# Antibody mutations against a pyruvate dehydrogenase acetyltransferase

The target came from the bacterial dihydrolipoyllysine-residue acetyltransferase component of the pyruvate dehydrogenase complex: MKVEVLLPQWGMGMSEGTITSWLKKVGDRVQEDEPLAEIEAEKATQELESPAAGTLAEILVEEGQETKVRTVIAIIETD

The starting antibody Fv, numbered sequentially along each chain, was: VH: EVQLVESGGGLVQPGGSLRLSCAASGYIISTHRMNWVRQAPGKGLEWMGWIHAIFSQTIYADSVKGRFTFSLDTSKSTAYLQMNSLRAEDTAVYYCARASDYHGLRYWGQGTLVTVSS VL: DIQMTQSPSSLSASVGDRVTITCKASQNVNSFLAWYQQKPGKAPKALIYSASRLASGVPYRFSGSGSGTDFTLTISSLQPEDFATYYCQQYDSSPFTFGQGTKVEIK

Modelled complex:
């Protein structure tokens, strides 16, 4: 089953974020709540946590790319 | 393991004040929204708002705006709910709940009862 | 503010029955909807997130469906431990409102 990872809207008025670092690579096993990426938004940096346990199947947005909130940025393939 | 424990509930007179605590463990308290939710006896859940320290943002529901203040002490890993000008309708069990990015309110404390009565 | 209306307010059912609870939002909330179970004297427990995704450790007899404004929680075969009150909550936009709850009683 595929789970879409969305760029979350953490701050009120946040419209975009930039992935500064992917902490996992395609093919990696991840647990629910495990950090996947660091995201910079509104002059703060926060870790994005995986919505589900599974395998990181796709990365759809590269590091340094400014991206709108709620855009699909990765895919987790669950067991 | 993320754990949340509320404390500080009790009996207070109308017009009084009370501060509730939410002790957090298993994560860094500033990194996620800390929500407050209350439930009057025999009633449903009421969202009161949240605080998110990294983004310097605090949001209050209209029912409590102006009377209640959320804060964090990151060195003590504790969230606080300061309640002022308390009214009978504020009688409820008060919960702290930590949001996750996708799961809504993922982790909940056990609740603490506040009774506002003359 | 987005109003969340649950139906029914309460129901009684037998062990093994299929139970359906609905939640209607006054505005589009996309799929940012969660379901919680609350047993007497206990804190709520997350069941479903993102409208249809089962939270970790929740039995597969629970399922969620819907998007936009109309959402459903289904218990495929009611068990005695499912006696509880169920709440929906939207988290699309502030304030993050709850439904009024649905009490499920086991006969």
């Amino acid at each position: 089953m595929k789970v879409e990872v969305l760029l979350p809207q953490w701050g009120m008025g946040m419209s975009e974020g930039t992935i500064t670092s992917w902490l996992k690579k395609v093919g990696d096993r991840v647990q629910e709540d495990e950090p996947l990426a660091e995201i910079e938004a509104e002059k703060a940096t926060q870790e994005l946590e995986s919505p589900a346990a599974g395998t990181l199947a796709e990365i759809l947005v590269e590091e340094g790319q400014e991206t709108k909130v709620r855009t699909v940025i990765a895919i987790i393939e669950t067991d | 393991e993320v754990q949340l424990v509320e404390s500080g509930g009790g009996l207070v007179q109308p017009g009084g004040s009370l501060r509730l605590s939410c002790a957090a463990s298993g994560y860094i308290i500033s990194t996620h929204r800390m929500n407050w939710v209350r439930q009057a006896p025999g009633k449903g859940l009421e969202w009161m708002g949240w605080i998110h320290a990294i983004f310097s943002q605090t949001i209050y529901a209209d029912s409590v705006k102006g009377r209640f203040t959320f804060s964090l002490d990151t060195s003590k890993s504790t969230a606080y709910l300061q309640m002022n000008s308390l009214r009978a309708e504020d009688t409820a069990v008060y919960y702290c709940a930590r949001a996750s990015d996708y799961h809504g309110l993922r982790y909940w404390g056990q609740g603490t009862l506040v009774t506002v009565s003359s | 503010d987005i109003q969340m209306t649950q139906s029914p307010s309460s129901l009684s059912a037998s062990v093994g029955d299929r139970v359906t609870i609905t939640c209607k939002a006054s505005q589009n909330v996309n799929s940012f909807l969660a379901w919680y179970q609350q047993k007497p004297g206990k804190a709520p427990k997350a069941l479903i997130y993102s409208a249809s995704r089962l939270a970790s450790g929740v039995p597969y007899r629970f399922s969620g469906s819907g998007s936009g404004t109309d959402f459903t929680l289904t218990i495929s075969s009611l068990q005695p431990e499912d006696f509880a009150t169920y709440y929906c909550q939207q988290y699309d936009s502030s304030p993050f409102t709850f439904g009024q709850g649905t009490k499920v009683e086991i006969k």

The target site combined an exposed Trp10–Met12 loop, strands carrying Leu6 and Gln46, acidic Glu32, Asp33 and Glu49, and basic Arg70. All structures and outcomes came from computation, not experiment. Each mutant was compared with the baseline, the best design up to that point.

## Heavy-chain Lys33 and Tyr55, light-chain Asp30 and Pro32

The heavy chain received lysine in place of Arg33, which hydrogen-bonded to the target's Gln9 and Trp10 backbone, and tyrosine in place of Phe55, which lay against target Trp10, Ala41, Ala44 and Gln46. Aspartate and proline replaced light-chain Asn30, which grazed target Arg70, and Phe32, which covered target Leu6 and Arg70.

Predicted affinity decreased. Tyr55 bonded to Gln46, but Lys33 lost the Gln9 bond and both light-chain positions disengaged, probably outweighing that gain.

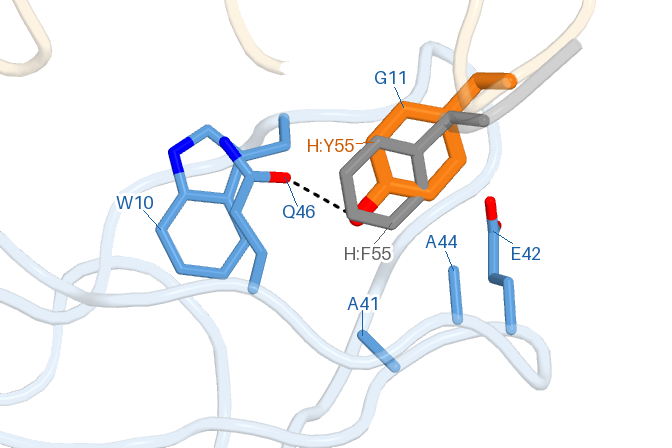
Heavy-chain tyrosine (new, orange) in place of Phe55 (old, gray), near target Trp10, Ala44 and Gln46 (blue). Only one of the repeated predictions is pictured each time, with dashes for its possible hydrogen bonds; the text goes by what most predictions agree on, which may be fewer bonds.

## Heavy-chain Phe52

This mutant had phenylalanine in place of heavy-chain His52, a CDR-H2 residue that touched target Trp10 and hydrogen-bonded to Gln46.

Predicted binding was stronger, and Phe52 entered the baseline. It kept only the Trp10 contact, suggesting that a nonpolar ring against the indole was worth more than the hydrogen bond.

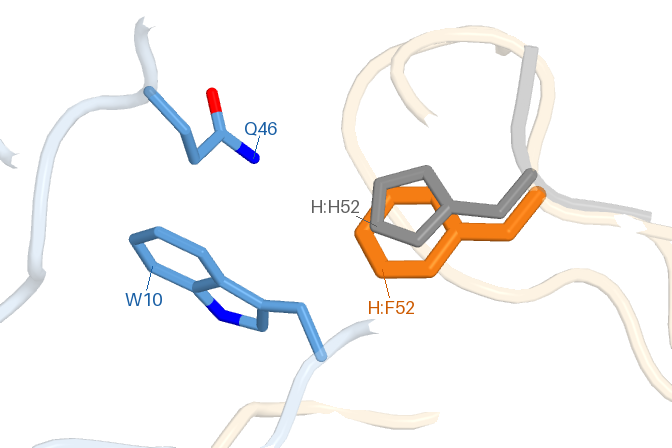
Heavy-chain phenylalanine in place of His52, beside target Trp10 and Gln46.

## Heavy-chain Met102, light-chain Gln32

Methionine replaced heavy-chain Tyr102, which bonded to the target's Leu6 backbone and touched Leu6, Leu48 and Pro51. Glutamine replaced light-chain Phe32, over target Leu6 and Arg70.

The mutant was far inferior by the score. Met102 touched Val5 and Pro51 without the hydrogen bond, and Gln32 only brushed Leu6. Removing both rings probably left Leu6 poorly covered.

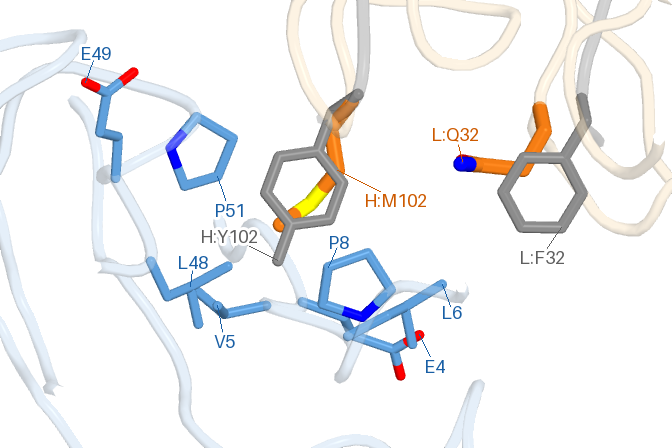
Heavy-chain Met102 and light-chain Gln32 mutations, near target Val5, Leu6 and Pro51.

## Heavy-chain Ile52, light-chain Gln32

Isoleucine went in place of heavy-chain Phe52, against target Trp10, and glutamine in place of light-chain Phe32, against target Leu6 and Arg70.

Predicted affinity decreased sharply. Both new residues made only glancing contact, and light-chain Asp92 lost its bonds to target Arg70. Contacts gained elsewhere apparently could not compensate.

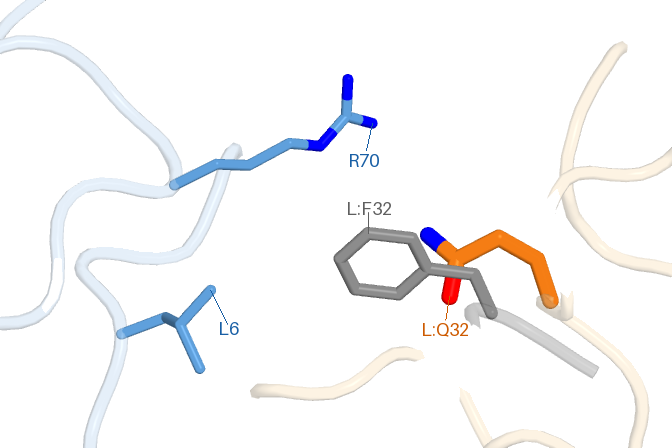
Light-chain glutamine in place of Phe32, near target Leu6 and Arg70.

## Heavy-chain Leu31, Asn54 and Lys106, light-chain Ile53

Leucine, asparagine and lysine replaced heavy-chain Thr31, backbone-bonded to target Gln46; Ile54, grazing target Ala44–Gln46; and Arg106, salt-bridged to target Glu32 and Asp33. Isoleucine replaced light-chain Arg53, against target Val3.

The set was expected to help and joined the baseline. Asn54 hydrogen-bonded to Gln46 and the Thr45 backbone, while the other three kept their predecessors' contacts. A polar amide plausibly suited that exposed strand, though no mutation was isolated.

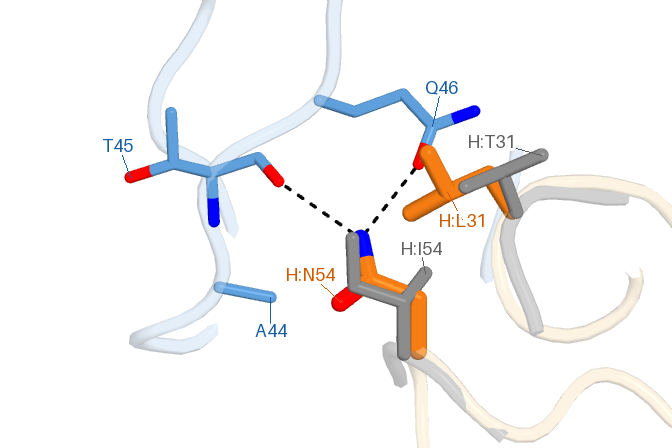
Heavy-chain Asn54 and Leu31 mutations, beside target Thr45 and Gln46.

## Heavy-chain Tyr54, His57 and Tyr106, light-chain Glu32

Tyrosines replaced heavy-chain Asn54 and Lys106, partners of target Thr45 and Gln46 and of Glu32 and Asp33, respectively. Histidine replaced heavy-chain Gln57, bonded to the target's Met12 backbone, and glutamate replaced light-chain Phe32, over target Leu6 and Arg70.

Predicted binding was much weaker. No reliable pose emerged, so the cause remained uncertain.

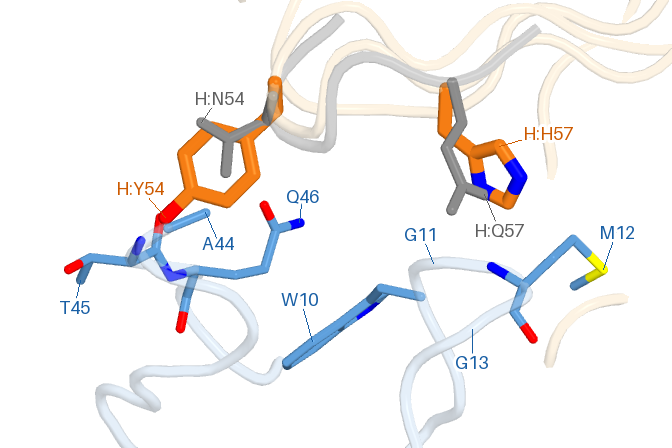
Heavy-chain His57 and Tyr54 mutations overlaid on the earlier pose, near target Met12, Thr45 and Gln46.

## Heavy-chain Asp33, Lys55 and Asp103, light-chain Arg49

Aspartate and lysine replaced heavy-chain Arg33 and Phe55, both on the target's Trp10 loop. Aspartate replaced heavy-chain His103 and arginine replaced light-chain framework Tyr49, both bonded to the target's Pro51 backbone.

These mutations were expected to hurt badly, and the complex could not be modelled confidently. Charge reversal at heavy-chain 33 and a charge at heavy-chain 55 were possible culprits.

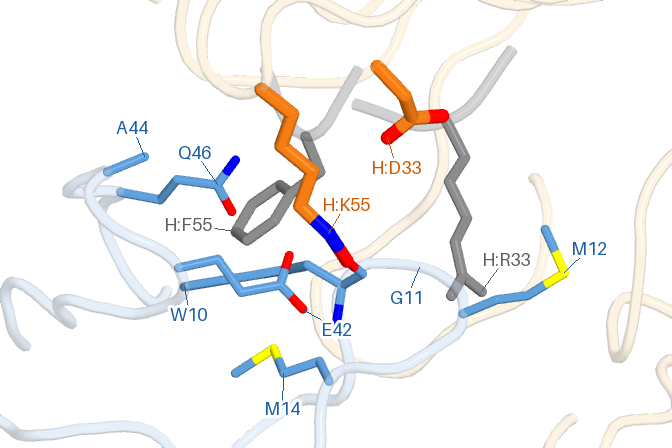
Heavy-chain Lys55 and Asp33 mutations, near target Trp10, Met12 and Gln46.

## Heavy-chain Asn32 and Phe33

The heavy chain took asparagine in place of His32, now only grazing target Glu49, and phenylalanine in place of Arg33, bonded to the target's Gln9 and Trp10 backbone.

Predicted affinity fell steeply. Asn32 bonded to Gln46 and Phe33 touched Trp10, but phenylalanine's ring could not donate arginine's hydrogen bonds, a likely part of the loss.

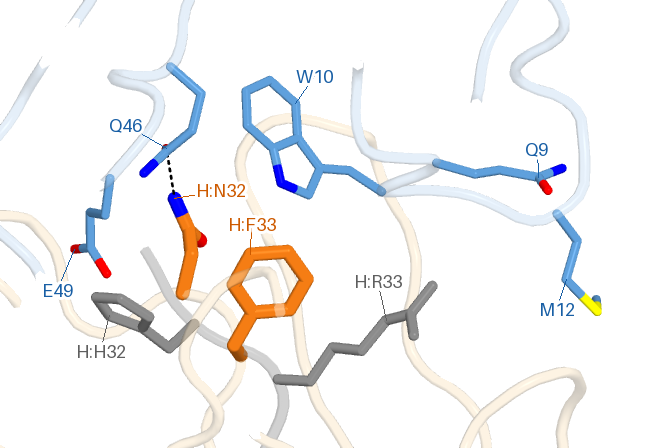
Heavy-chain Asn32 and Phe33 mutations, near target Gln9, Trp10 and Gln46.

## Heavy-chain Arg55, Trp102 and Pro106, light-chain Asp94

Arginine, tryptophan and proline replaced heavy-chain Phe55, Tyr102 and Lys106, which engaged target Trp10, Leu6 and the Glu32–Asp33 pair, respectively. Aspartate replaced light-chain Ser94, which brushed target Met12.

By the score, this mutant was greatly inferior. Its placement was unreliable, although proline could not have kept the salt bridges and may have distorted CDR-H3.

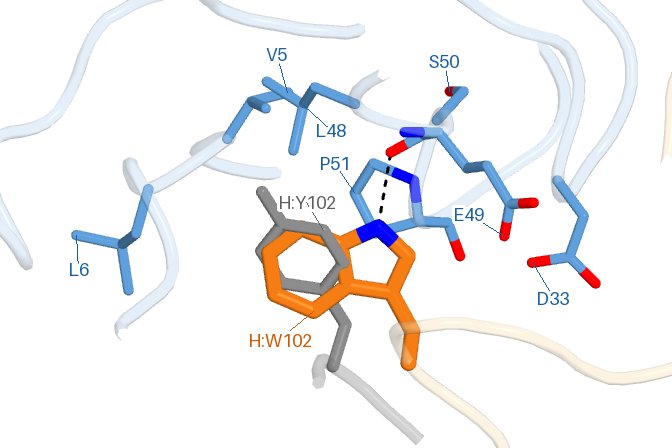
Heavy-chain tryptophan in place of Tyr102, near target Leu6, Leu48 and Pro51.

## Heavy-chain Ser55, light-chain Gly56, Phe91 and His94

Serine went in place of heavy-chain Phe55, nestled between target Trp10 and Ala44. Glycine, phenylalanine and histidine replaced light-chain Ser56, Tyr91 and Ser94, which skimmed target Glu32, Arg70 and Met12, respectively.

Predicted binding was far weaker. Gly56 bonded to Glu32 and His94 packed against Met12, but Ser55 scarcely reached the target and heavy-chain Arg33 lost both bonds. Those losses probably dominated.

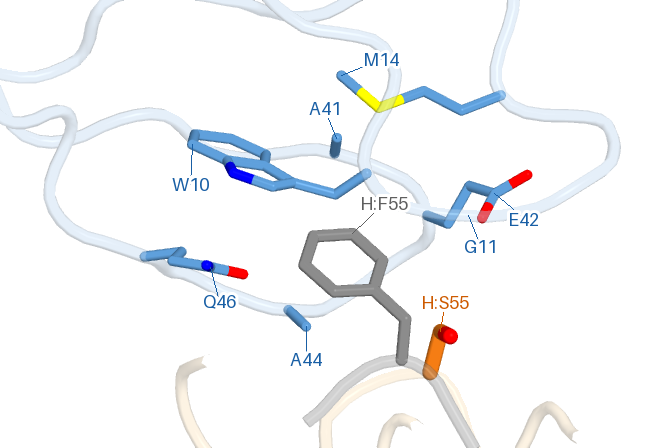
Heavy-chain serine in place of Phe55, near target Trp10, Gly11 and Glu42.

## Heavy-chain His102, light-chain Glu55

Histidine replaced heavy-chain Tyr102, which bonded to the target's Leu6 backbone and touched Leu6, Pro8, Leu48 and Pro51. Glutamate replaced light-chain Ala55, which had no steady contact.

Predicted affinity increased, and both mutations entered the baseline. His102 kept the backbone bond, which methionine had lost, and lay against Val5, Leu6 and Pro51. Light-chain Tyr49 gained packing against Pro51, but Glu55 sat near the like-charged target Glu32, so the contacts did not clearly explain the gain.

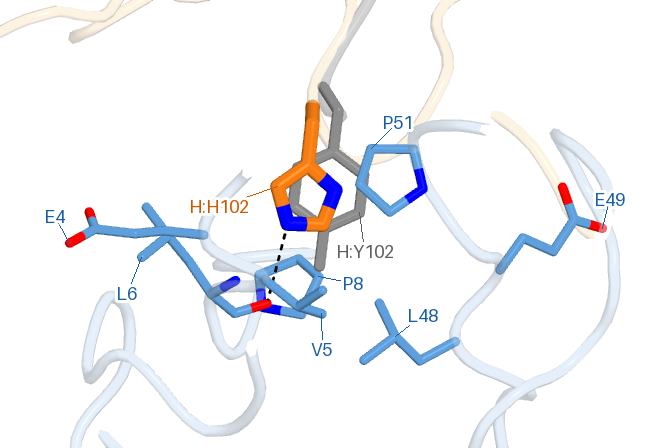
Heavy-chain histidine in place of Tyr102, beside target Val5, Leu6 and Pro51.

## Heavy-chain Ile32 and Gln101, light-chain Gly52 and Ser92

Isoleucine replaced heavy-chain His32, near target Glu49, and glutamine replaced heavy-chain Asp101, bonded to target Trp10 and the Glu49 backbone. Glycine and serine replaced light-chain Ser52, without steady contact, and Asp92, salt-bridged to target Arg70.

The combination was expected to hurt severely. No dependable pose resulted, perhaps because both anchoring carboxylates were gone.

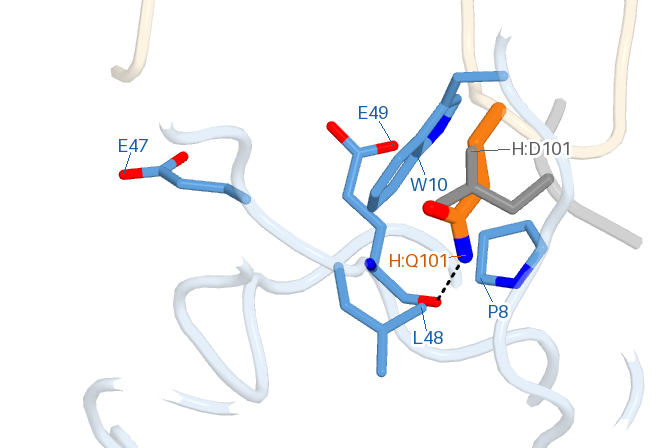
Heavy-chain glutamine in place of Asp101, near target Pro8, Trp10 and Glu49.

## Heavy-chain Leu55

The sole mutation was leucine in place of heavy-chain Phe55, which touched target Trp10, Gly11, Ala41, Ala44 and Gln46.

Predicted binding was weaker. Leucine retained only Trp10, suggesting that this patch needed the ring's breadth as well as hydrophobicity.

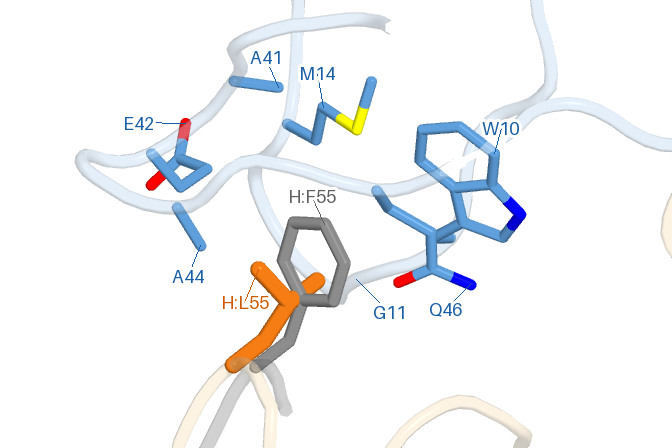
Heavy-chain leucine in place of Phe55, near target Trp10, Ala41 and Ala44.

## Heavy-chain Lys33, Leu52 and Phe107, light-chain Asn91

Lysine and leucine replaced heavy-chain Arg33 and Phe52, both at target Trp10. Phenylalanine replaced heavy-chain Tyr107, hydrogen-bonded to target Asp33, and asparagine replaced light-chain Tyr91, which grazed target Arg70.

The mutant scored as far inferior. The pose shifted and none of the four kept steady contact, possibly because the hold on Trp10 had loosened.

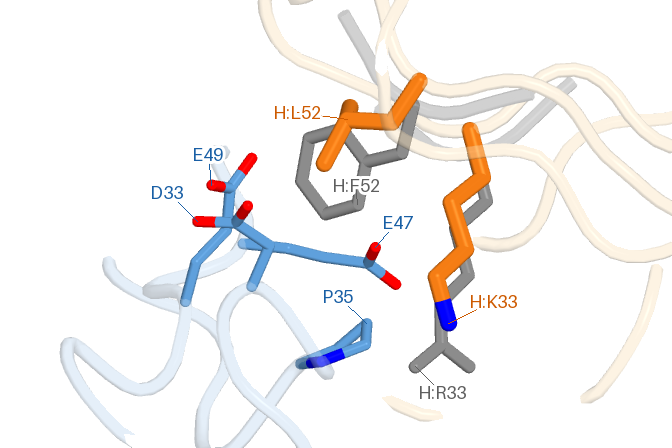
Heavy-chain Lys33 and Leu52 mutations, with the old binder overlaid on the new pose near target Asp33, Glu47 and Glu49.

## Heavy-chain Ala32

This mutant carried alanine in place of heavy-chain His32, which only skimmed target Glu49.

Predicted affinity decreased greatly. Ala32 made no steady contact and packing shifted elsewhere. So small a direct loss did not explain the result; histidine may have supported the neighboring loops.

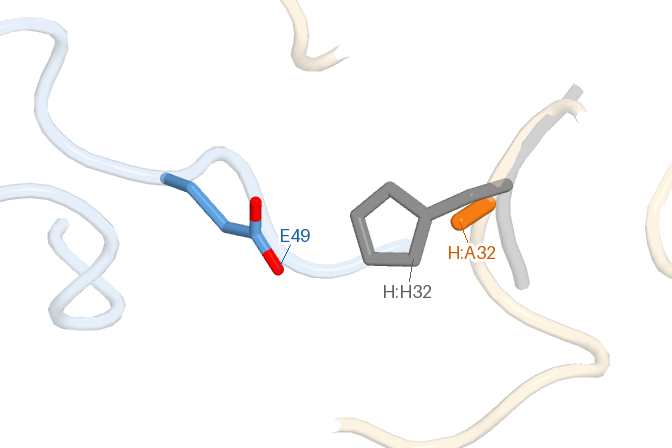
Heavy-chain alanine in place of His32, near target Glu49.

## Light-chain Tyr53

Tyrosine went in place of light-chain Ile53, which rested on target Met1 and Val3.

Predicted binding was essentially unchanged, and the baseline stood. Tyr53 kept both contacts and bonded to the Glu4 backbone, suggesting a tolerant edge position.

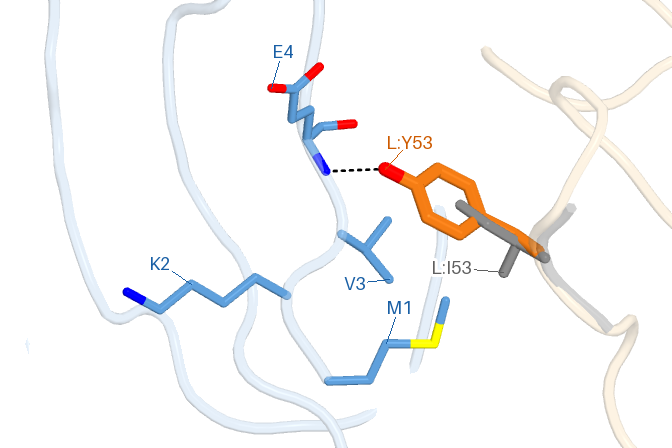
Light-chain tyrosine in place of Ile53, beside target Met1, Val3 and Glu4.

## The final design

The best design carried heavy-chain Leu31, Phe52, Asn54, His102 and Lys106 with light-chain Ile53 and Glu55. Its interface was confidently modelled, and its predicted binding was far stronger than at the start.

Final sequence: VH: EVQLVESGGGLVQPGGSLRLSCAASGYIISLHRMNWVRQAPGKGLEWMGWIFANFSQTIYADSVKGRFTFSLDTSKSTAYLQMNSLRAEDTAVYYCARASDHHGLKYWGQGTLVTVSS VL: DIQMTQSPSSLSASVGDRVTITCKASQNVNSFLAWYQQKPGKAPKALIYSASILESGVPYRFSGSGSGTDFTLTISSLQPEDFATYYCQQYDSSPFTFGQGTKVEIK

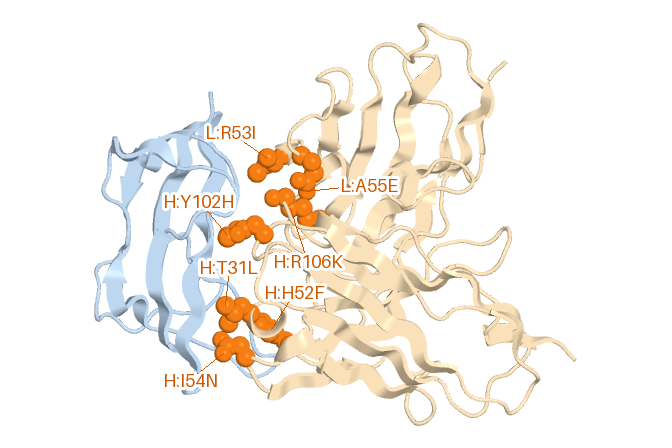
The final complex, with the target pale blue, the binder pale orange and mutated side chains as orange spheres.

## What the predictions favored

Around target Trp10, the predictions favored phenylalanines at heavy-chain 52 and 55, with heavy-chain Arg33 and Asp101 supplying hydrogen bonds. Target Leu6 was best served by light-chain Phe32 and a hydrogen-bonding ring at heavy-chain 102. The best design also set heavy-chain Asn54 against target Gln46, a positive charge at heavy-chain 106 against target Glu32 and Asp33, and light-chain Asp92 against target Arg70, though these preferences rested on combined mutations.

The predictions argued against trading those rings for aliphatic, small or charged side chains, removing the charged anchors, or replacing heavy-chain His32, however slight its contact appeared.